A proline, flanked by a glycine and a glutamate, sits in a loop between two strands of the target, a DUF2470 domain-containing protein from Agrococcus. The binder is a helical minibinder of 84 residues.

Target sequence: MTFRYTDDVIEAVVHHMNGDHGDDQLAIVREHARPDAASATLVTLGADGLGFDVEVPEGPELVTERVTVAWPMPIAERADIRRAVVALMPRENTD

Starting design: SMRALMERHEEAVRSHQAAVEELAELIRQGKGGSKRAKKLQRFIRIMEKLIRDIIGEMIPEYMRQTLMAAGYTADQASDIVAGQ

Predicted starting complex, target first:
Amino acid sequence: MTFRYTDDVIEAVVHHMNGDHGDDQLAIVREHARPDAASATLVTLGADGLGFDVEVPEGPELVTERVTVAWPMPIAERADIRRAVVALMPRENTD
Amino acid sequence: SMRALMERHEEAVRSHQAAVEELAELIRQGKGGSKRAKKLQRFIRIMEKLIRDIIGEMIPEYMRQTLMAAGYTADQASDIVAGQ
């Protein structure tokens, strides 16, 4: 029942997300955690959800913060991760 | 909300303008290739994207607020704006 977040799974998902579209990650973070984010990079995932490094403007600086976006559904198999990521996208981006 | 978007826009524009002014001063000093100037260029680029993104959110938010003022629920207004 409990999905295991192995290093191989984490690396594959991180590589895919960071290699495809940075805008998708930013959209997810803005929708679910930090509307004022200027950038977002997926760095890990686990039982708690997707872990992002996020830059937020504070005056003339970008301050980095770790943000976790919770899974919107149970994760029981690898395919659930993709479904979850799609579900987290803002409605305009979920084709 | 539109008020929150306007506040974010104002803050982003203010921060962007300050960075542009500092970069311009560094360039006048012959320091346009400095580490600080390169950091400012990255900051400016990121802030310009942020500003564009905020403006892109303002249009549909204005439409949603107009529909809600006309009597639609928040859910109805959101569906109409998304379905255009």
């Amino acid at each position: 029942m409990t999905f295991r977040y192995t290093d191989d799974v984490i690396e594959a998902v991180v590589h895919h997300m960071n290699g495809d579209h940075g805008d998708d990650q930013l959209a997810i973070v803005r929708e679910h955690a930090r509307p004022d984010a200027a950038s977002a990079t997926l760095v890990t995932l686990g039982a708690d959800g997707l872990g992002f490094d996020v830059e937020v403007p504070e005056g003339p600086e970008l301050v980095t913060e770790r943000v976790t976006v919770a899974w919107p559904m149970p994760i029981a198999e690898r395919a659930d991760i993709r479904r979850a990521v799609v579900a987290l996208m803002p409605r305009e981006n979920t084709d | 909300s539109m008020r929150a978007l306007m506040e974010r826009h104002e803050e982003a524009v203010r921060s962007h303008q300050a960075a542009v002014e500092e970069l311009a001063e560094l360039i006048r000093q012959g320091k346009g290739g400095s580490k600080r100037a390169k950091k400012l260029q990255r900051f400016i680029r990121i802030m310009e994207k942020l500003i564009r993104d905020i403006i892109g959110e303002m249009i549909p938010e204005y439409m949603r607020q107009t529909l809600m003022a006309a009597g639609y629920t928040a859910d109805q207004a959101s569906d109409i704006v998304a379905g255009q």

That proline is target Pro60. The site also takes in a loop carrying Pro35 and Asp36, and helices bearing Arg30, Arg91 and Glu92. All structures here are computed, and each outcome is judged from the modelled interface rather than measured.

## Trial 1: R8A/P60R

With R8A/P60R, the binder is predicted to bind far worse than the starting design. Arg8, on its first helix, starts out hydrogen bonded to the backbone of target Pro35, though close to the like charge of target Arg30. The binder's own Pro60, on the second helix, has no stable contact. The variant cannot be placed reliably, so its contacts are unknown.

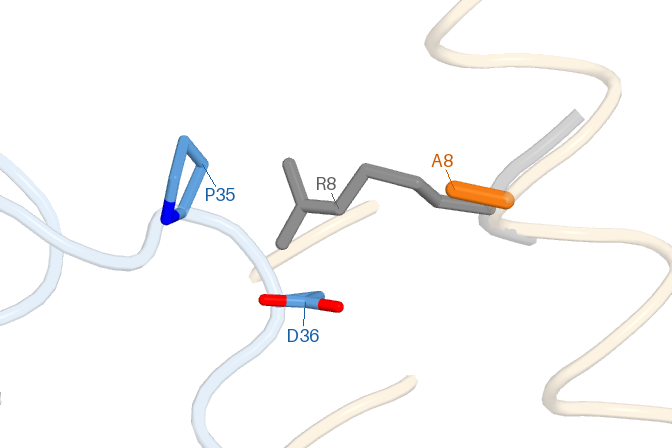
R8A overlaid on the earlier design's pose, with the old side chain in gray, the new one in orange and target Pro35 and Asp36 in blue. Only one of the repeated predictions is pictured each time, with dashes for its possible hydrogen bonds; only those that persist from model to model count as bonds in the text.

## Trial 2: R8A/E57M

Predicted affinity falls steeply when the starting design takes R8A/E57M. Binder Glu57, on the second helix, has no regular partner to lose, while alanine at position 8 gives up the hydrogen bond to target Pro35. No dependable pose emerges, and suspicion falls on the shared substitution.

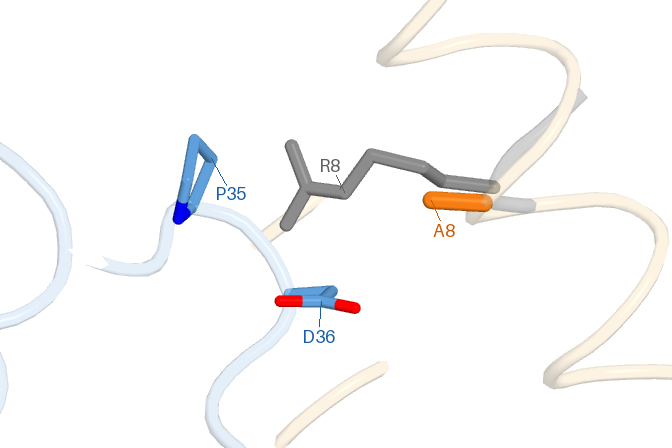
R8A near target Pro35 and Asp36, with the variant set onto the earlier pose.

## Trial 3: R8A/I54L

R8A/I54L is much less likely to bind than the start, by the model. The swap to leucine is conservative, and binder Ile54, on the second helix, makes no lasting contact with the target. Placement is again uncertain, which points toward the missing arginine.

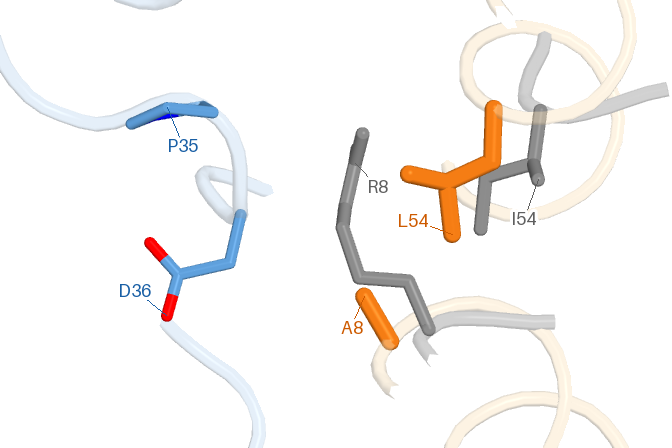
R8A/I54L superimposed on the earlier pose, with target Pro35 and Asp36.

## Trial 4: R8A

R8A alone sharply decreases predicted affinity. This substitution is enough to leave the binder without a convincing pose, so it could account for the preceding results. The starting design seems to depend on the long arginine reaching the backbone of target Pro35, despite possible repulsion from target Arg30.

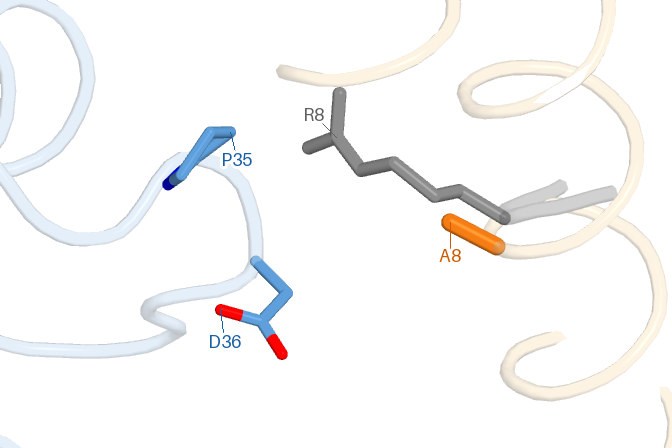
R8A alone, placed on the earlier pose beside target Pro35 and Asp36.

## Trial 5: R8T/M47R

The R8T/M47R variant is predicted to bind much worse than the start. Threonine can donate a hydrogen bond but is probably too short to stand in for binder Arg8. On the second helix, a charge replaces Met47, which lies against the nonpolar ring of target Pro57. Either substitution could be responsible, and there is no trustworthy pose to inspect.

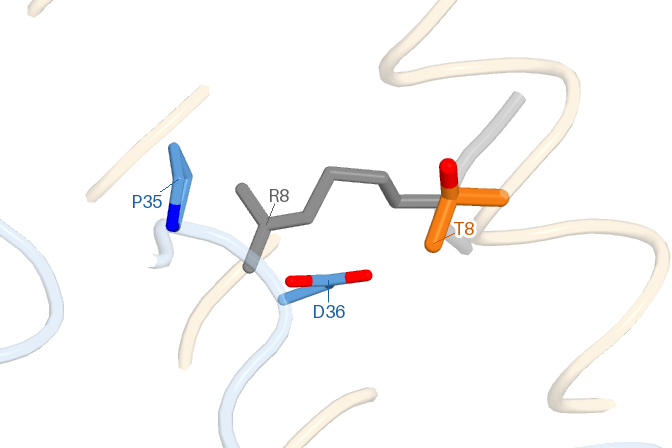
R8T mapped onto the earlier pose, with target Pro35 and Asp36.

## Trial 6: K49A/D79E

K49A/D79E leaves predicted affinity about the same. Binder Lys49, on the second helix, loses its salt bridge to target Asp23, and position 79, on the third, has no persistent contact as either acid. The bridge appears dispensable, as ion pairs exposed to water often are. The start remains the best design so far.

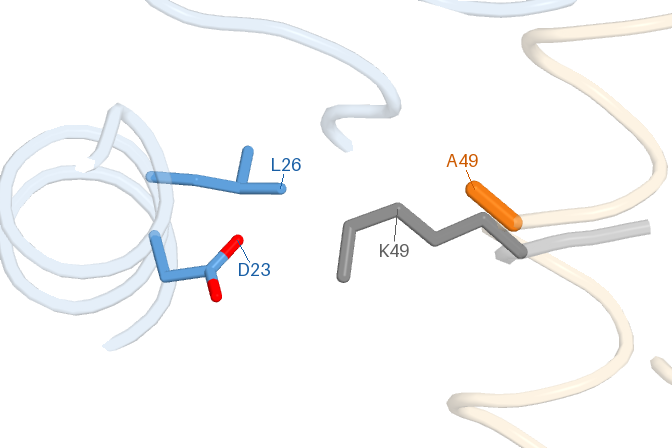
K49A with target Asp23 and Leu26.

## Trial 7: E11R

With E11R, the binder is about as likely to bind as before, by the model. Neither glutamate nor arginine at this first-helix position holds on to the target, which may be why reversing the charge matters so little. The variant is set aside.

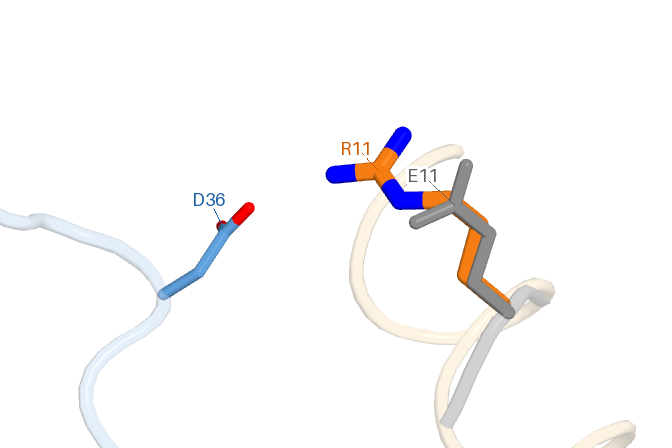
E11R with target Asp36.

## Trial 8: E11R/P60R

Predicted affinity rises with E11R/P60R. Binder Arg11 now grazes target Asp36, an opposite charge, and binder Ala82 settles against target Glu92. Position 60 of the binder has no consistent contact before or after, so direct contacts do not explain its role. Since E11R alone is neutral, the gain seems to need P60R, by itself or in combination. Both are carried forward in the best design so far.

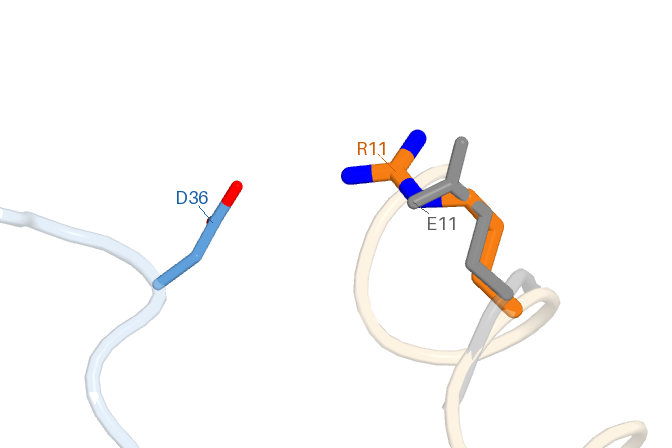
E11R in the paired variant, with target Asp36.

## Trial 9: I46V

I46V makes no real difference to predicted affinity. On the binder's second helix, valine rests against target Ala38 and Leu62 just as isoleucine does. This nonpolar patch apparently tolerates a slightly smaller branched side chain. Ile46 stays.

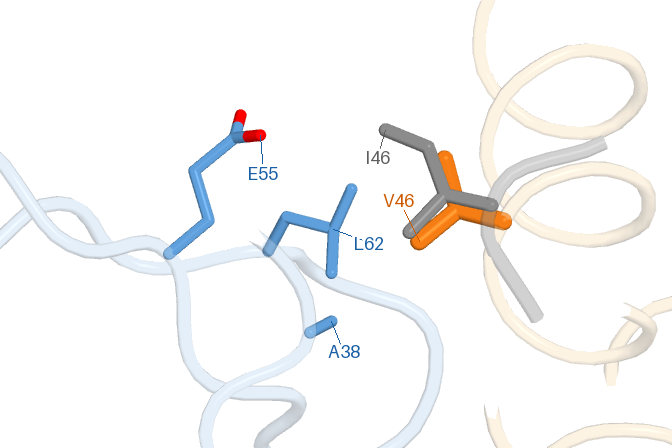
I46V with target Ala38, Glu55 and Leu62.

## Trial 10: K39R/E57M

K39R/E57M is predicted to bind better than the best design so far. Binder Glu57 sits near target Glu92, acid beside acid; methionine removes that repulsion and lies along target Arg30, whose side chain has a nonpolar stem. Earlier in the second helix, Lys39 has a salt bridge to target Glu61 that Arg39 does not maintain. The contacts make E57M the likelier contributor, though it is not tested alone. Both substitutions are kept.

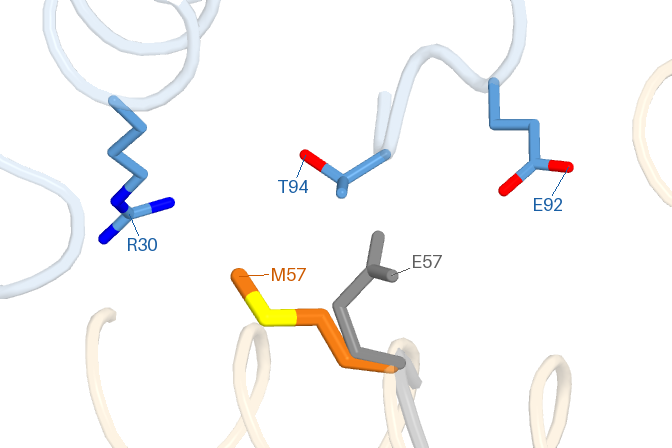
E57M with target Arg30, Glu92 and Thr94.

## Trial 11: F43K/R60Q

F43K/R60Q brings a large decrease in predicted affinity. Binder Phe43, on the second helix, covers target Pro60, Glu61 and Leu62, whereas binder Arg60 has no settled partner. Trading that broad ring for a charged chain is a plausible cause, but the variant has no reliable pose and R60Q may contribute. Neither is kept.

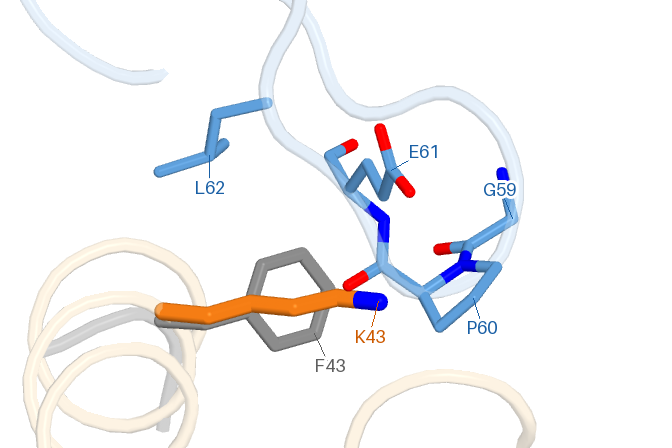
F43K overlaid on the earlier pose, with target Gly59, Pro60, Glu61 and Leu62.

## Trial 12: F43H/S78Y

By the model, F43H/S78Y is less likely to bind than the best design so far. Binder His43 keeps the phenylalanine's neighbours and adds a hydrogen bond to the backbone of target Pro60. On the third helix, where Ser78 has no stable contact, Tyr78 leans on target Arg91 and Glu92 and hydrogen bonds to their backbone. Binder Arg8 also comes to rest on target Pro35, but binder Asp79 loses a salt bridge to target Arg91.

That loss, or the cost of shielding a more polar ring from water, may outweigh the added contacts. The pair is dropped.

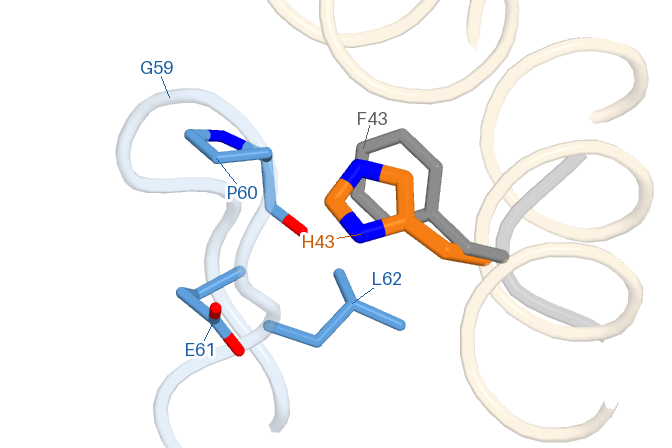
F43H with target Gly59, Pro60, Glu61 and Leu62.

## Trial 13: R8A

R8A, made now on the design carrying E11R/K39R/E57M/P60R, greatly increases predicted affinity. The arginine's hydrogen bond to target Pro35 gives way to an alanine fitted against target Pro35 and Asp36. Binder Leu5 also meets that proline, and binder Arg11 forms a salt bridge with target Asp36, although it nears the positive charge of target Arg34. On the second helix, Arg42 and Lys49 lose their bridges to target Glu55 and Asp23, and Ile46 leaves target Ala38.

The small side chain seems to let the first helix close in on the loop. The same substitution is very damaging in trial 4, so its effect depends on the rest of the binder; perhaps the intervening changes make the arginine's hydrogen bond unnecessary. This becomes the best design so far.

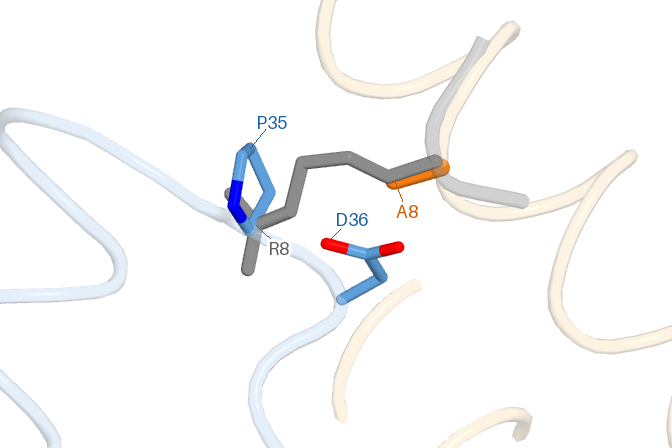
R8A with target Pro35 and Asp36, the old binder overlaid on the new pose.

## Trial 14: F43M/D75E

Predicted affinity holds roughly level with F43M/D75E. Binder Met43 retains target Glu61 and Leu62 but not Pro60, and Glu75, on the third helix, preserves the aspartate's salt bridge to target Arg91. Binder Ser15 gains contact with target Pro57 and a hydrogen bond to the backbone of target Glu58, binder Arg39 pairs with target Glu61, and binder Met47 parts from target Pro57. These shifts may cancel out, and the pair is not adopted.

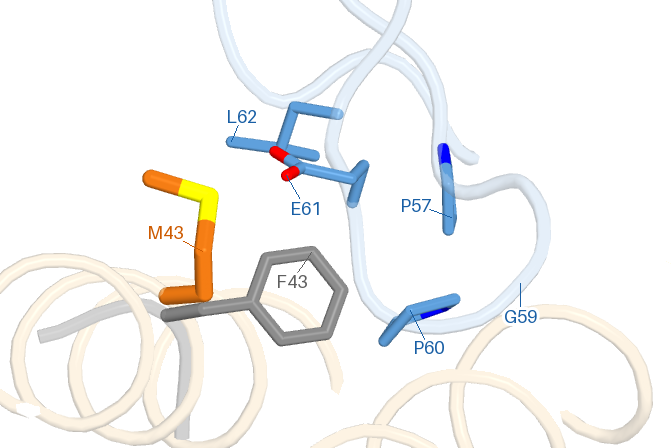
F43M with target Pro57, Gly59, Pro60, Glu61 and Leu62.

## Trial 15: L40W

With L40W, predicted affinity falls. Leu40, on the binder's second helix, only brushes target Pro60, while tryptophan presses against it. However, binder Ala19 loses that proline, and binder Arg36 loses its salt bridge to target Glu61. The bulky ring probably displaces useful neighbours, and Leu40 is retained.

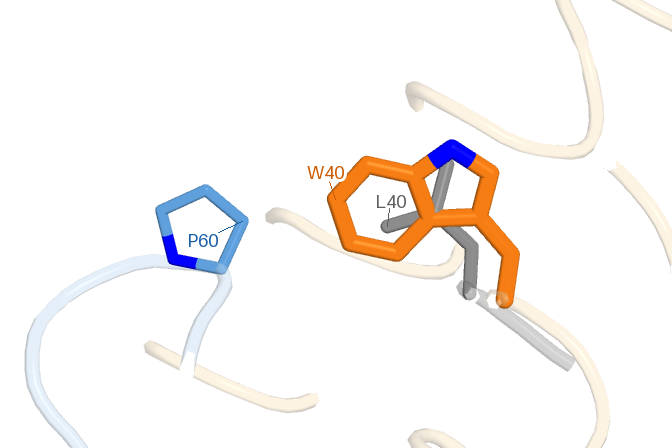
L40W with target Pro60.

## Trial 16: S15W/L50Y

S15W/L50Y is predicted to bind far worse than the best design so far. On the first helix, Ser15 hydrogen bonds to the backbone of target Gly59; tryptophan instead lies over target Pro57 and Gly59. On the second, Leu50 touches target Asp36 and Pro57, while tyrosine meets target Ala37, Ala38 and Pro57.

The second-helix contacts lost in trial 13 return, and binder Leu5 and Ala8 come away from the target's Pro35 loop. One or both large rings seem to push the binder back toward its earlier position. Neither is kept.

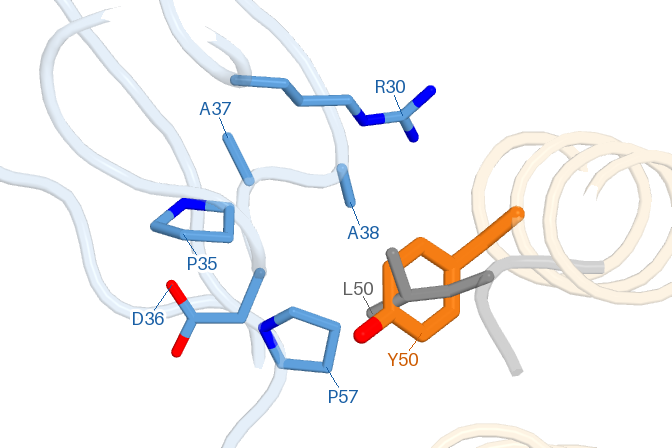
L50Y with target Arg30, Pro35, Asp36, Ala37, Ala38 and Pro57.

## The overall best design

The best design is that of trial 13, which carries R8A/E11R/K39R/E57M/P60R. It is predicted to bind far better than the start, with a confidently modelled interface.

Final sequence: SMRALMEAHERAVRSHQAAVEELAELIRQGKGGSKRAKRLQRFIRIMEKLIRDIIGMMIREYMRQTLMAAGYTADQASDIVAGQ

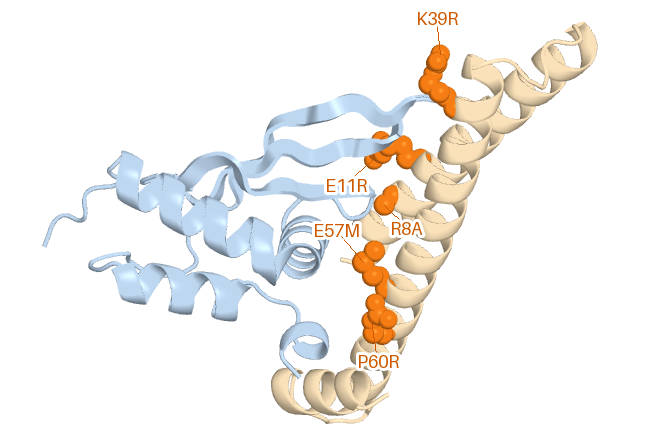
The whole final complex, with the target in pale blue, the binder in pale orange and side chains that differ from the start as orange spheres.

## What this target wants

At the target's Pro35 and Asp36, the predictions favor a close-fitting first helix, with nonpolar Leu5, small Ala8 and positive Arg11. The alanine is favored only with the other retained substitutions in place; the starting design needs its arginine.

Across target Pro57 to Leu62, they favor hydrophobic side chains at binder positions 43, 46, 47 and 50, bordered by small Ser15, Ala18 and Ala19, with binder Arg36 pairing with target Glu61. Methionine at 43 and valine at 46 appear tolerated in the designs where they are tried.

At the target's helices, the favored design matches charges. Binder Asp53 pairs with target Arg30, with neutral Met57 alongside; binder Asp75 and Asp79 pair with target Arg91; and in the final model binder Arg60 bridges to target Glu92.

The predictions argue against tryptophan at binder position 40. On the weaker evidence of paired substitutions, they also disfavor lysine or histidine at 43, an acid at 57 and large rings at 15, 50 and 78. Added bulk is best avoided where it costs the binder its close fit to the target's proline-bearing loops.